# Substitutions in a minibinder against a Curvibacter DUF1870 family protein

The starting design is a 78-residue minibinder that rests an N-terminal loop and two helices against its target, a DUF1870 family protein from Curvibacter. All structures and binding effects described here are computed predictions rather than measurements.

Target sequence: MIPGIELKALRKSLFFGTREAASLIGVTNESQWLKWESGAQEMPEAIAQAFCYVLDWRNEMLEKARKLLRDNPDLVLHMPWYDSLDDWISCADHNPQLWRPDQSICSTLLVEFPKSVYVVRFNLPQYAIWLGSQQDDRNKRVLWASMQLDKAPTNQNLKSE

Starting design: MKKKNENYQWSEKSAKKLAKEALDAVISRIDEGIPKSEKDVEKDFKAMMKFHKNQPKVVKELKKMKKEALKYFRKKKK

In the binder's loop, Asn5, Tyr8 and Trp10 gather around target Ile89, while Tyr8 and the helical Ser14 hydrogen-bond to target Asp86. Leu18, Ala22 and Arg29 of the binder's first helix, and Asp44, Met48, Phe51 and His52 of its second, cover a target helix bearing Leu124, Pro125 and Ile129. Residues below belong to the binder unless assigned to the target.

## Glutamine in place of Lys4, leucine in place of Met48

This pair is predicted to be tolerated, with no clear gain, so the starting sequence remains the working design. Leu48 keeps the methionine's contacts with target Pro125 and Ile129 and adds target Ala128, suggesting that either hydrophobic side chain suits the patch. Position 4 only grazes the target, at Ala92 before and Asn95 afterwards.

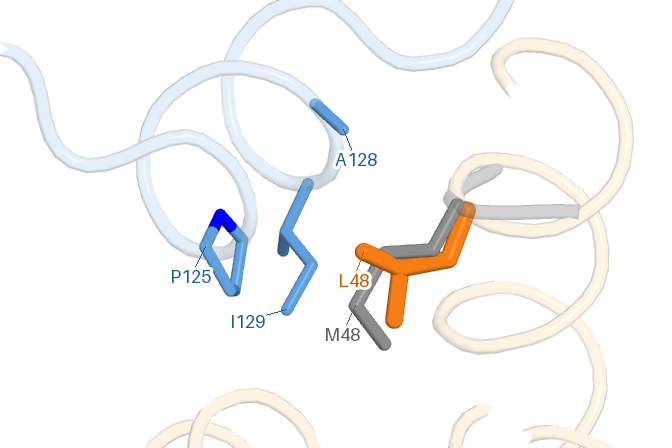
Leucine in place of Met48 beside target Pro125, Ala128 and Ile129, with the old side chain gray, the new one orange and target residues blue. Throughout, dashed lines are the polar contacts of just the one model drawn; a bond that most other predictions lack is treated as absent in the text.

## Valine in place of Ala22

Valine at position 22 is predicted to be severely damaging. Like alanine, it lies against target Pro125, but Met48 shifts from target Ile129 to Leu124, and His52 loses its contact with that leucine. The branched side chain may be too bulky where the helices approach closely, disturbing the surrounding packing.

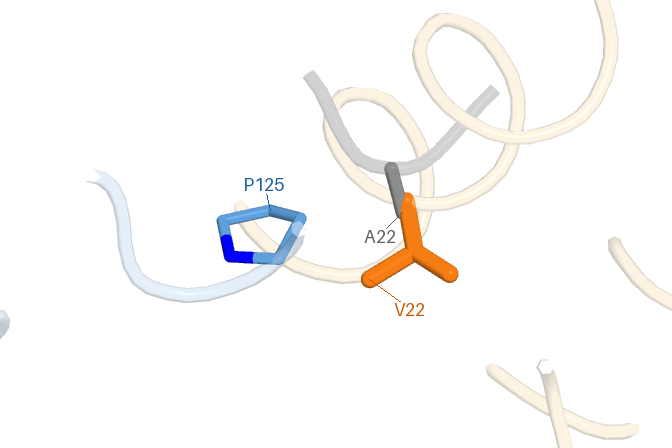
Valine in place of Ala22, with target Pro125.

## Alanine in place of Arg29

The prediction for alanine at position 29 is strongly damaging. Arg29 rests on target Ile129, whereas the mutant cannot be placed reliably on the target. Arginine's long aliphatic stem may provide nonpolar cover that a methyl group cannot.

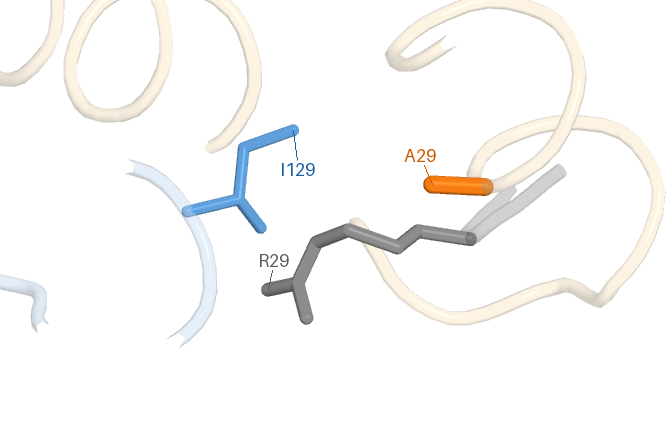
Alanine in place of Arg29, with target Ile129.

## Isoleucine in place of both Asn5 and Lys50

Together, the two isoleucines are predicted to be very damaging. Asn5 hydrogen-bonds to the target backbone at Ile89 and Cys91, which an isoleucine side chain cannot do, and Ile5 merely brushes target Asn95. Position 50 loses its light contact with target Gly132 and Ser133. Lost polar interactions are a plausible cause, but neither substitution can be blamed individually.

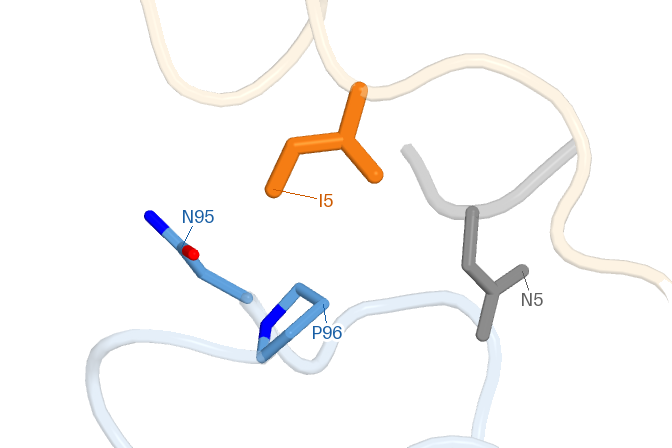
Isoleucine in place of Asn5 near target Asn95 and Pro96, with the old binder superimposed on the new pose.

## Serine in place of Met1

Serine at the N-terminus is predicted to be advantageous, and it enters the working design. Met1 lies against target Tyr53, while Ser1 has no persistent partner. A small polar residue may suit an exposed chain end, although the contacts do not explain the gain.

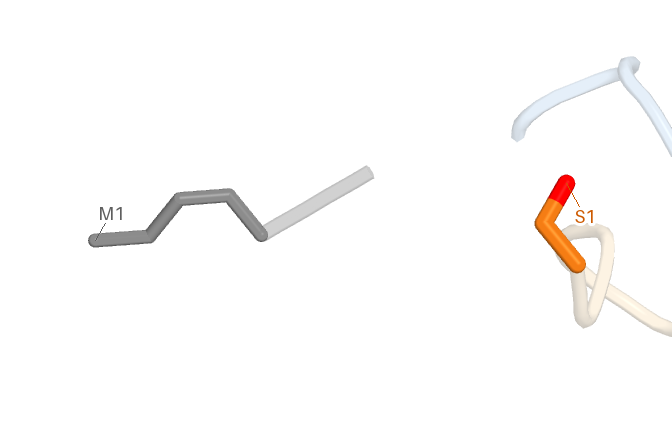
Serine in place of Met1, with the old binder superimposed on the new pose and no target residue near enough to draw.

## Proline in place of Ala22

Proline here is predicted to be highly damaging. Alanine sits against target Pro125, but the mutant has no dependable binding geometry. Proline lacks the backbone amide hydrogen needed within a helix, so it probably distorts this part of the binding surface.

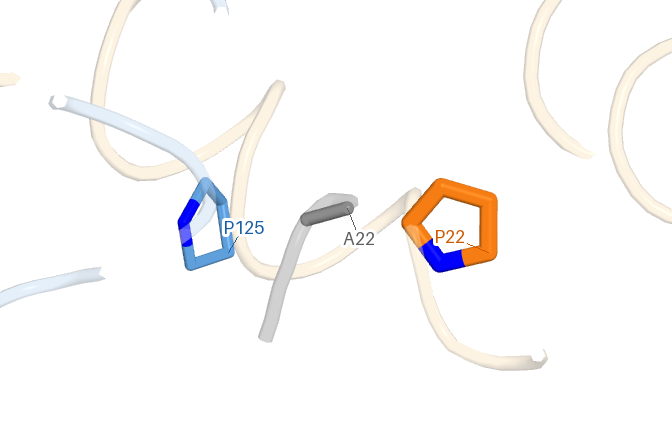
Proline in place of Ala22 beside target Pro125, with the mutant superimposed on the earlier design's pose.

## Asparagine in place of Ala47

Asparagine at position 47 is predicted to be damaging. Alanine skims target Ala128, Ile129 and Gly132, and asparagine settles more firmly against the glycine. One possible cost is that its amide is partly shielded from water without gaining a hydrogen bond to the target.

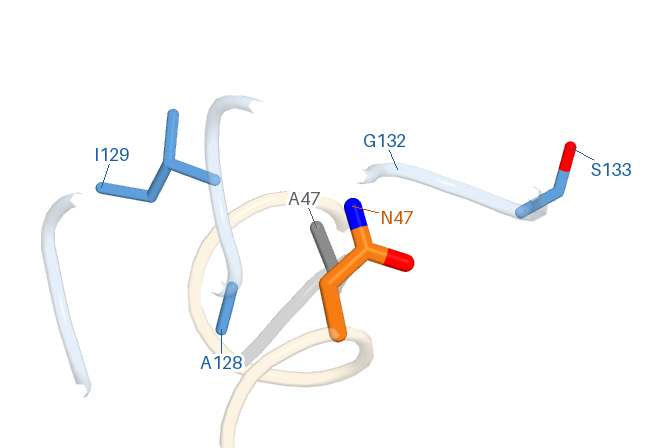
Asparagine in place of Ala47, with target Ala128, Ile129, Gly132 and Ser133.

## Tyrosine in place of Trp10, histidine in place of Asp44

A strongly damaging effect is predicted for this combination. Trp10 contacts target Asp86 and Leu124 in the working design, whereas Tyr10 contacts target Asp86 and Ile89 and hydrogen-bonds to the aspartate's backbone. His44 stays on target Ile129, as Asp44 does, but removes a negative charge. These contacts neither explain the loss nor show which substitution causes it.

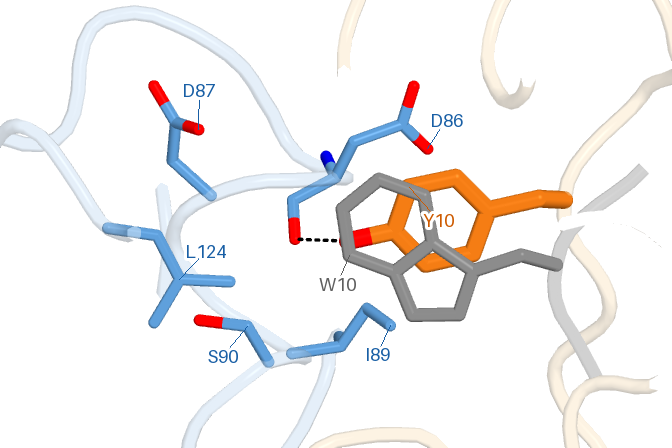
Tyrosine in place of Trp10, with target Asp86, Asp87, Ile89, Ser90 and Leu124.

## Leucine in place of Ala47

Leucine at position 47 is predicted to be tolerated, leaving the working design unchanged. It turns alanine's glancing contact with target Gly132 into closer packing. Because the similarly sized asparagine does the same and fares worse, polarity or helix preference seems to matter more here than bulk.

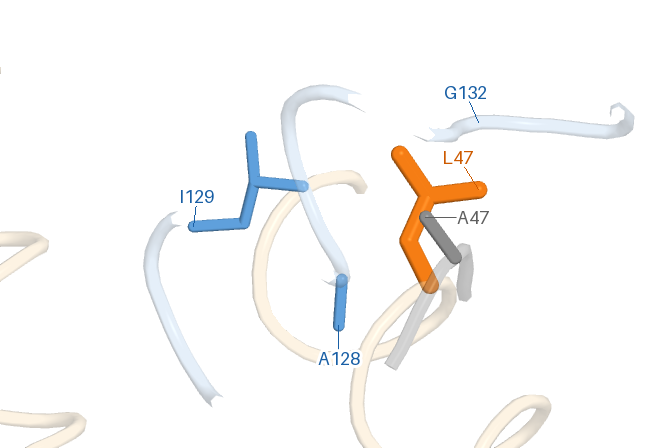
Leucine in place of Ala47, with target Ala128, Ile129 and Gly132.

## Leucine in place of Ala22, phenylalanine in place of Met48

These two enlargements are predicted to be severely damaging. Both positions keep their partners, with Leu22 adding target Leu124 and Phe48 adding target Ala128. However, Tyr8 loses its hydrogen bond to target Asp86, and Asn5 its packing against target Ile89 and Pro96. Extra bulk may unsettle the loop from a distance, and crowding would agree with the valine result at position 22, though Phe48 could also contribute.

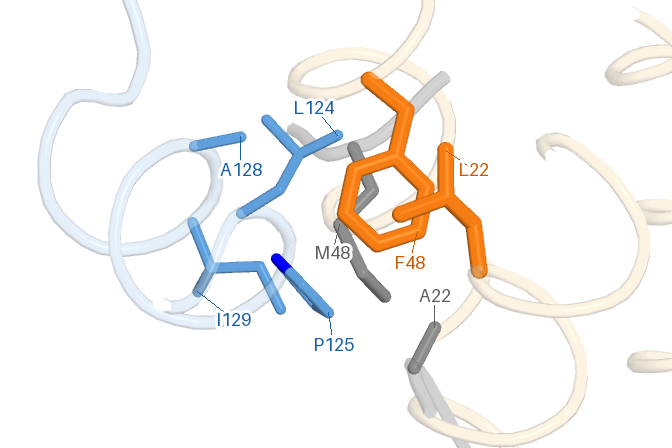
Leucine in place of Ala22 and phenylalanine in place of Met48, with target Leu124, Pro125, Ala128 and Ile129.

## Phenylalanine in place of Trp10

Phenylalanine at position 10 is predicted to be advantageous and is carried forward. It keeps tryptophan's contact with target Asp86 and gives up target Leu124, while Phe51 gains contact with target Ser90. The smaller ring may let the neighbouring surface seat better. Whether tyrosine's hydroxyl is harmful here remains open, since that mutant also carries His44.

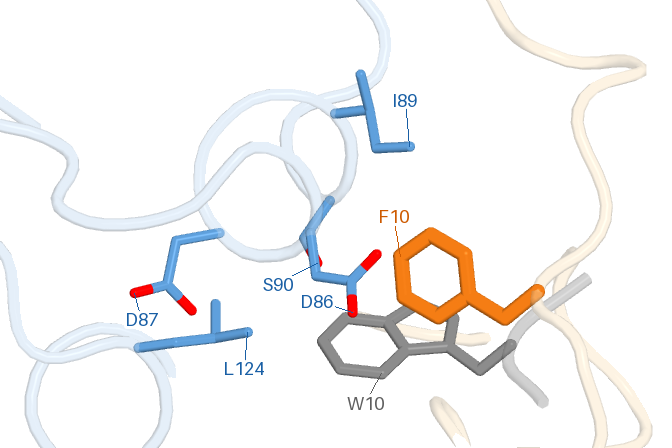
Phenylalanine in place of Trp10, with target Asp86, Asp87, Ile89, Ser90 and Leu124.

## Valine in place of Asn5, alanine in place of Phe51

This double substitution is predicted to be highly damaging, and no trustworthy arrangement of the complex emerges. In the working design, Asn5 hydrogen-bonds to the target backbone at Ile89, Cys91 and His94, and Phe51 nestles among target Ser90, Leu124, Tyr127, Ala128, Leu131 and Asp136. Removing the ring probably empties that largely hydrophobic pocket, but its effect cannot be separated from that of Val5.

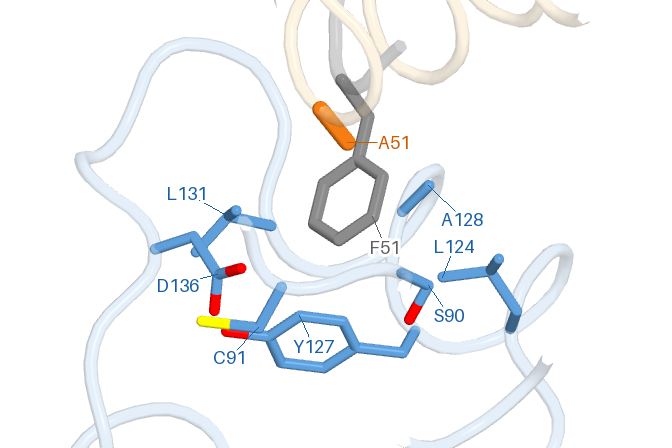
Alanine in place of Phe51, with target Ser90, Cys91, Leu124, Tyr127, Ala128, Leu131 and Asp136.

## Leucine in place of both Met48 and His52

The paired leucines are predicted to be advantageous, and both join the working design. Their partners are unchanged: target Pro125 and Ile129 for position 48, and target Leu124 for position 52. Leucine favors helices and plausibly matches this nonpolar surface better than histidine does. The neutral result for Leu48 alongside Gln4 is compatible with that reading, but no mutant isolates either leucine.

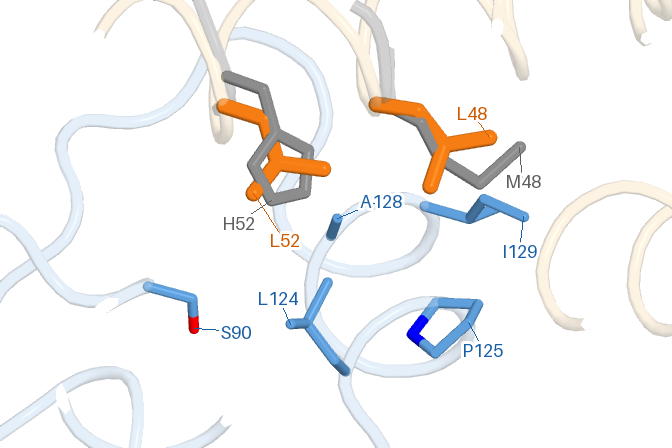
Leucine in place of Met48 and His52, with target Ser90, Leu124, Pro125, Ala128 and Ile129.

## Arginine in place of Lys4

Arginine at position 4 is predicted to be tolerated, without benefit, and is not retained. Lysine has no lasting contact, and arginine only brushes target Asn95, Pro96 and Gln97. Exchanging one positive side chain for another at the rim apparently matters little.

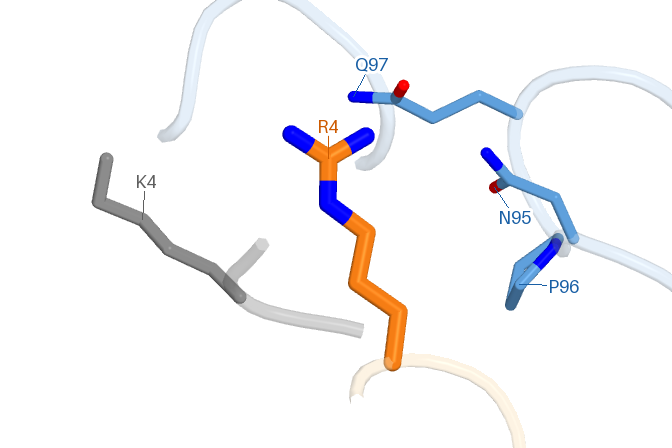
Arginine in place of Lys4 near target Asn95, Pro96 and Gln97, with the old binder superimposed on the new pose.

## Histidine in place of Lys3

The predicted effect of histidine at position 3 is neutral, so lysine stays. Neither side chain engages the target consistently. Asn5 gains hydrogen bonds to the target backbone at Ile89 and Cys91, plus contact with target Ala92, without improving the outcome.

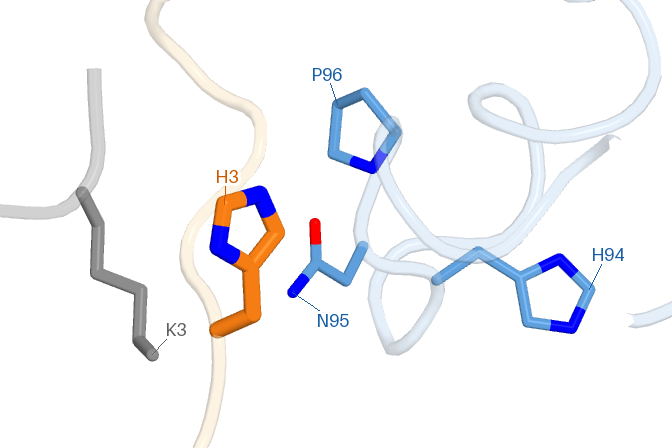
Histidine in place of Lys3 with target His94, Asn95 and Pro96, the old binder being superimposed on the new pose.

## Valine in place of Lys4

Valine at position 4 is predicted to be tolerated and is not carried forward. Unlike lysine, it lies against target Asn95, and Asn5 gains the same interactions as in the His3 mutant. Added contacts at this end of the loop again seem to bring little.

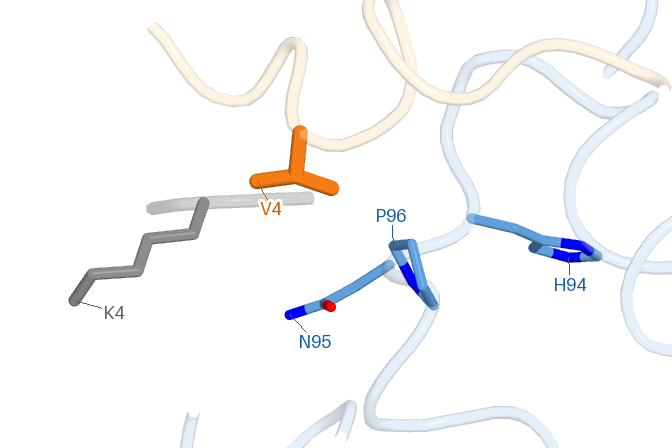
Valine in place of Lys4 with target His94, Asn95 and Pro96, the old binder being superimposed on the new pose.

## The design with Ser1, Phe10, Leu48 and Leu52

The best design overall carries these four substitutions. It is predicted to be far better than the starting design, and its interface is modelled with confidence.

Final design: SKKKNENYQFSEKSAKKLAKEALDAVISRIDEGIPKSEKDVEKDFKALMKFLKNQPKVVKELKKMKKEALKYFRKKKK

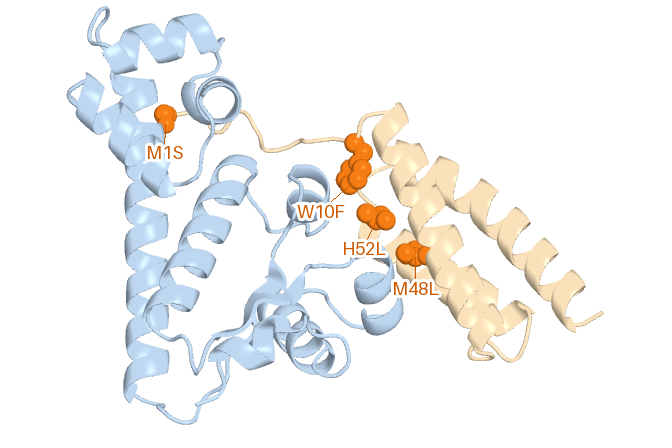
The whole final complex, with the target pale blue, the binder pale orange and side chains that differ from the start as orange spheres.

The predictions favor a closely fitted, mostly nonpolar face over target Leu124, Pro125 and Ile129. Leu18, Leu48 and Leu52 supply aliphatic packing, and Phe51 fills the adjoining pocket with an aromatic ring. Position 22 appears to need alanine's small size, and position 29 a long side chain such as arginine. Alanine or leucine serves at position 47. Around target Asp86, phenylalanine is preferred to tryptophan at position 10, with Tyr8 and Ser14 providing hydrogen bonds. Serine is favored over methionine at position 1, while positions 3 and 4 are permissive.

The predictions argue against bulk or proline at position 22, truncation at position 29 and asparagine at position 47. They also suggest keeping Asn5, Asp44, Lys50 and Phe51, although that evidence comes only from double mutants. On this target, they favor side chains of suitable size and polarity over those that simply make more contacts.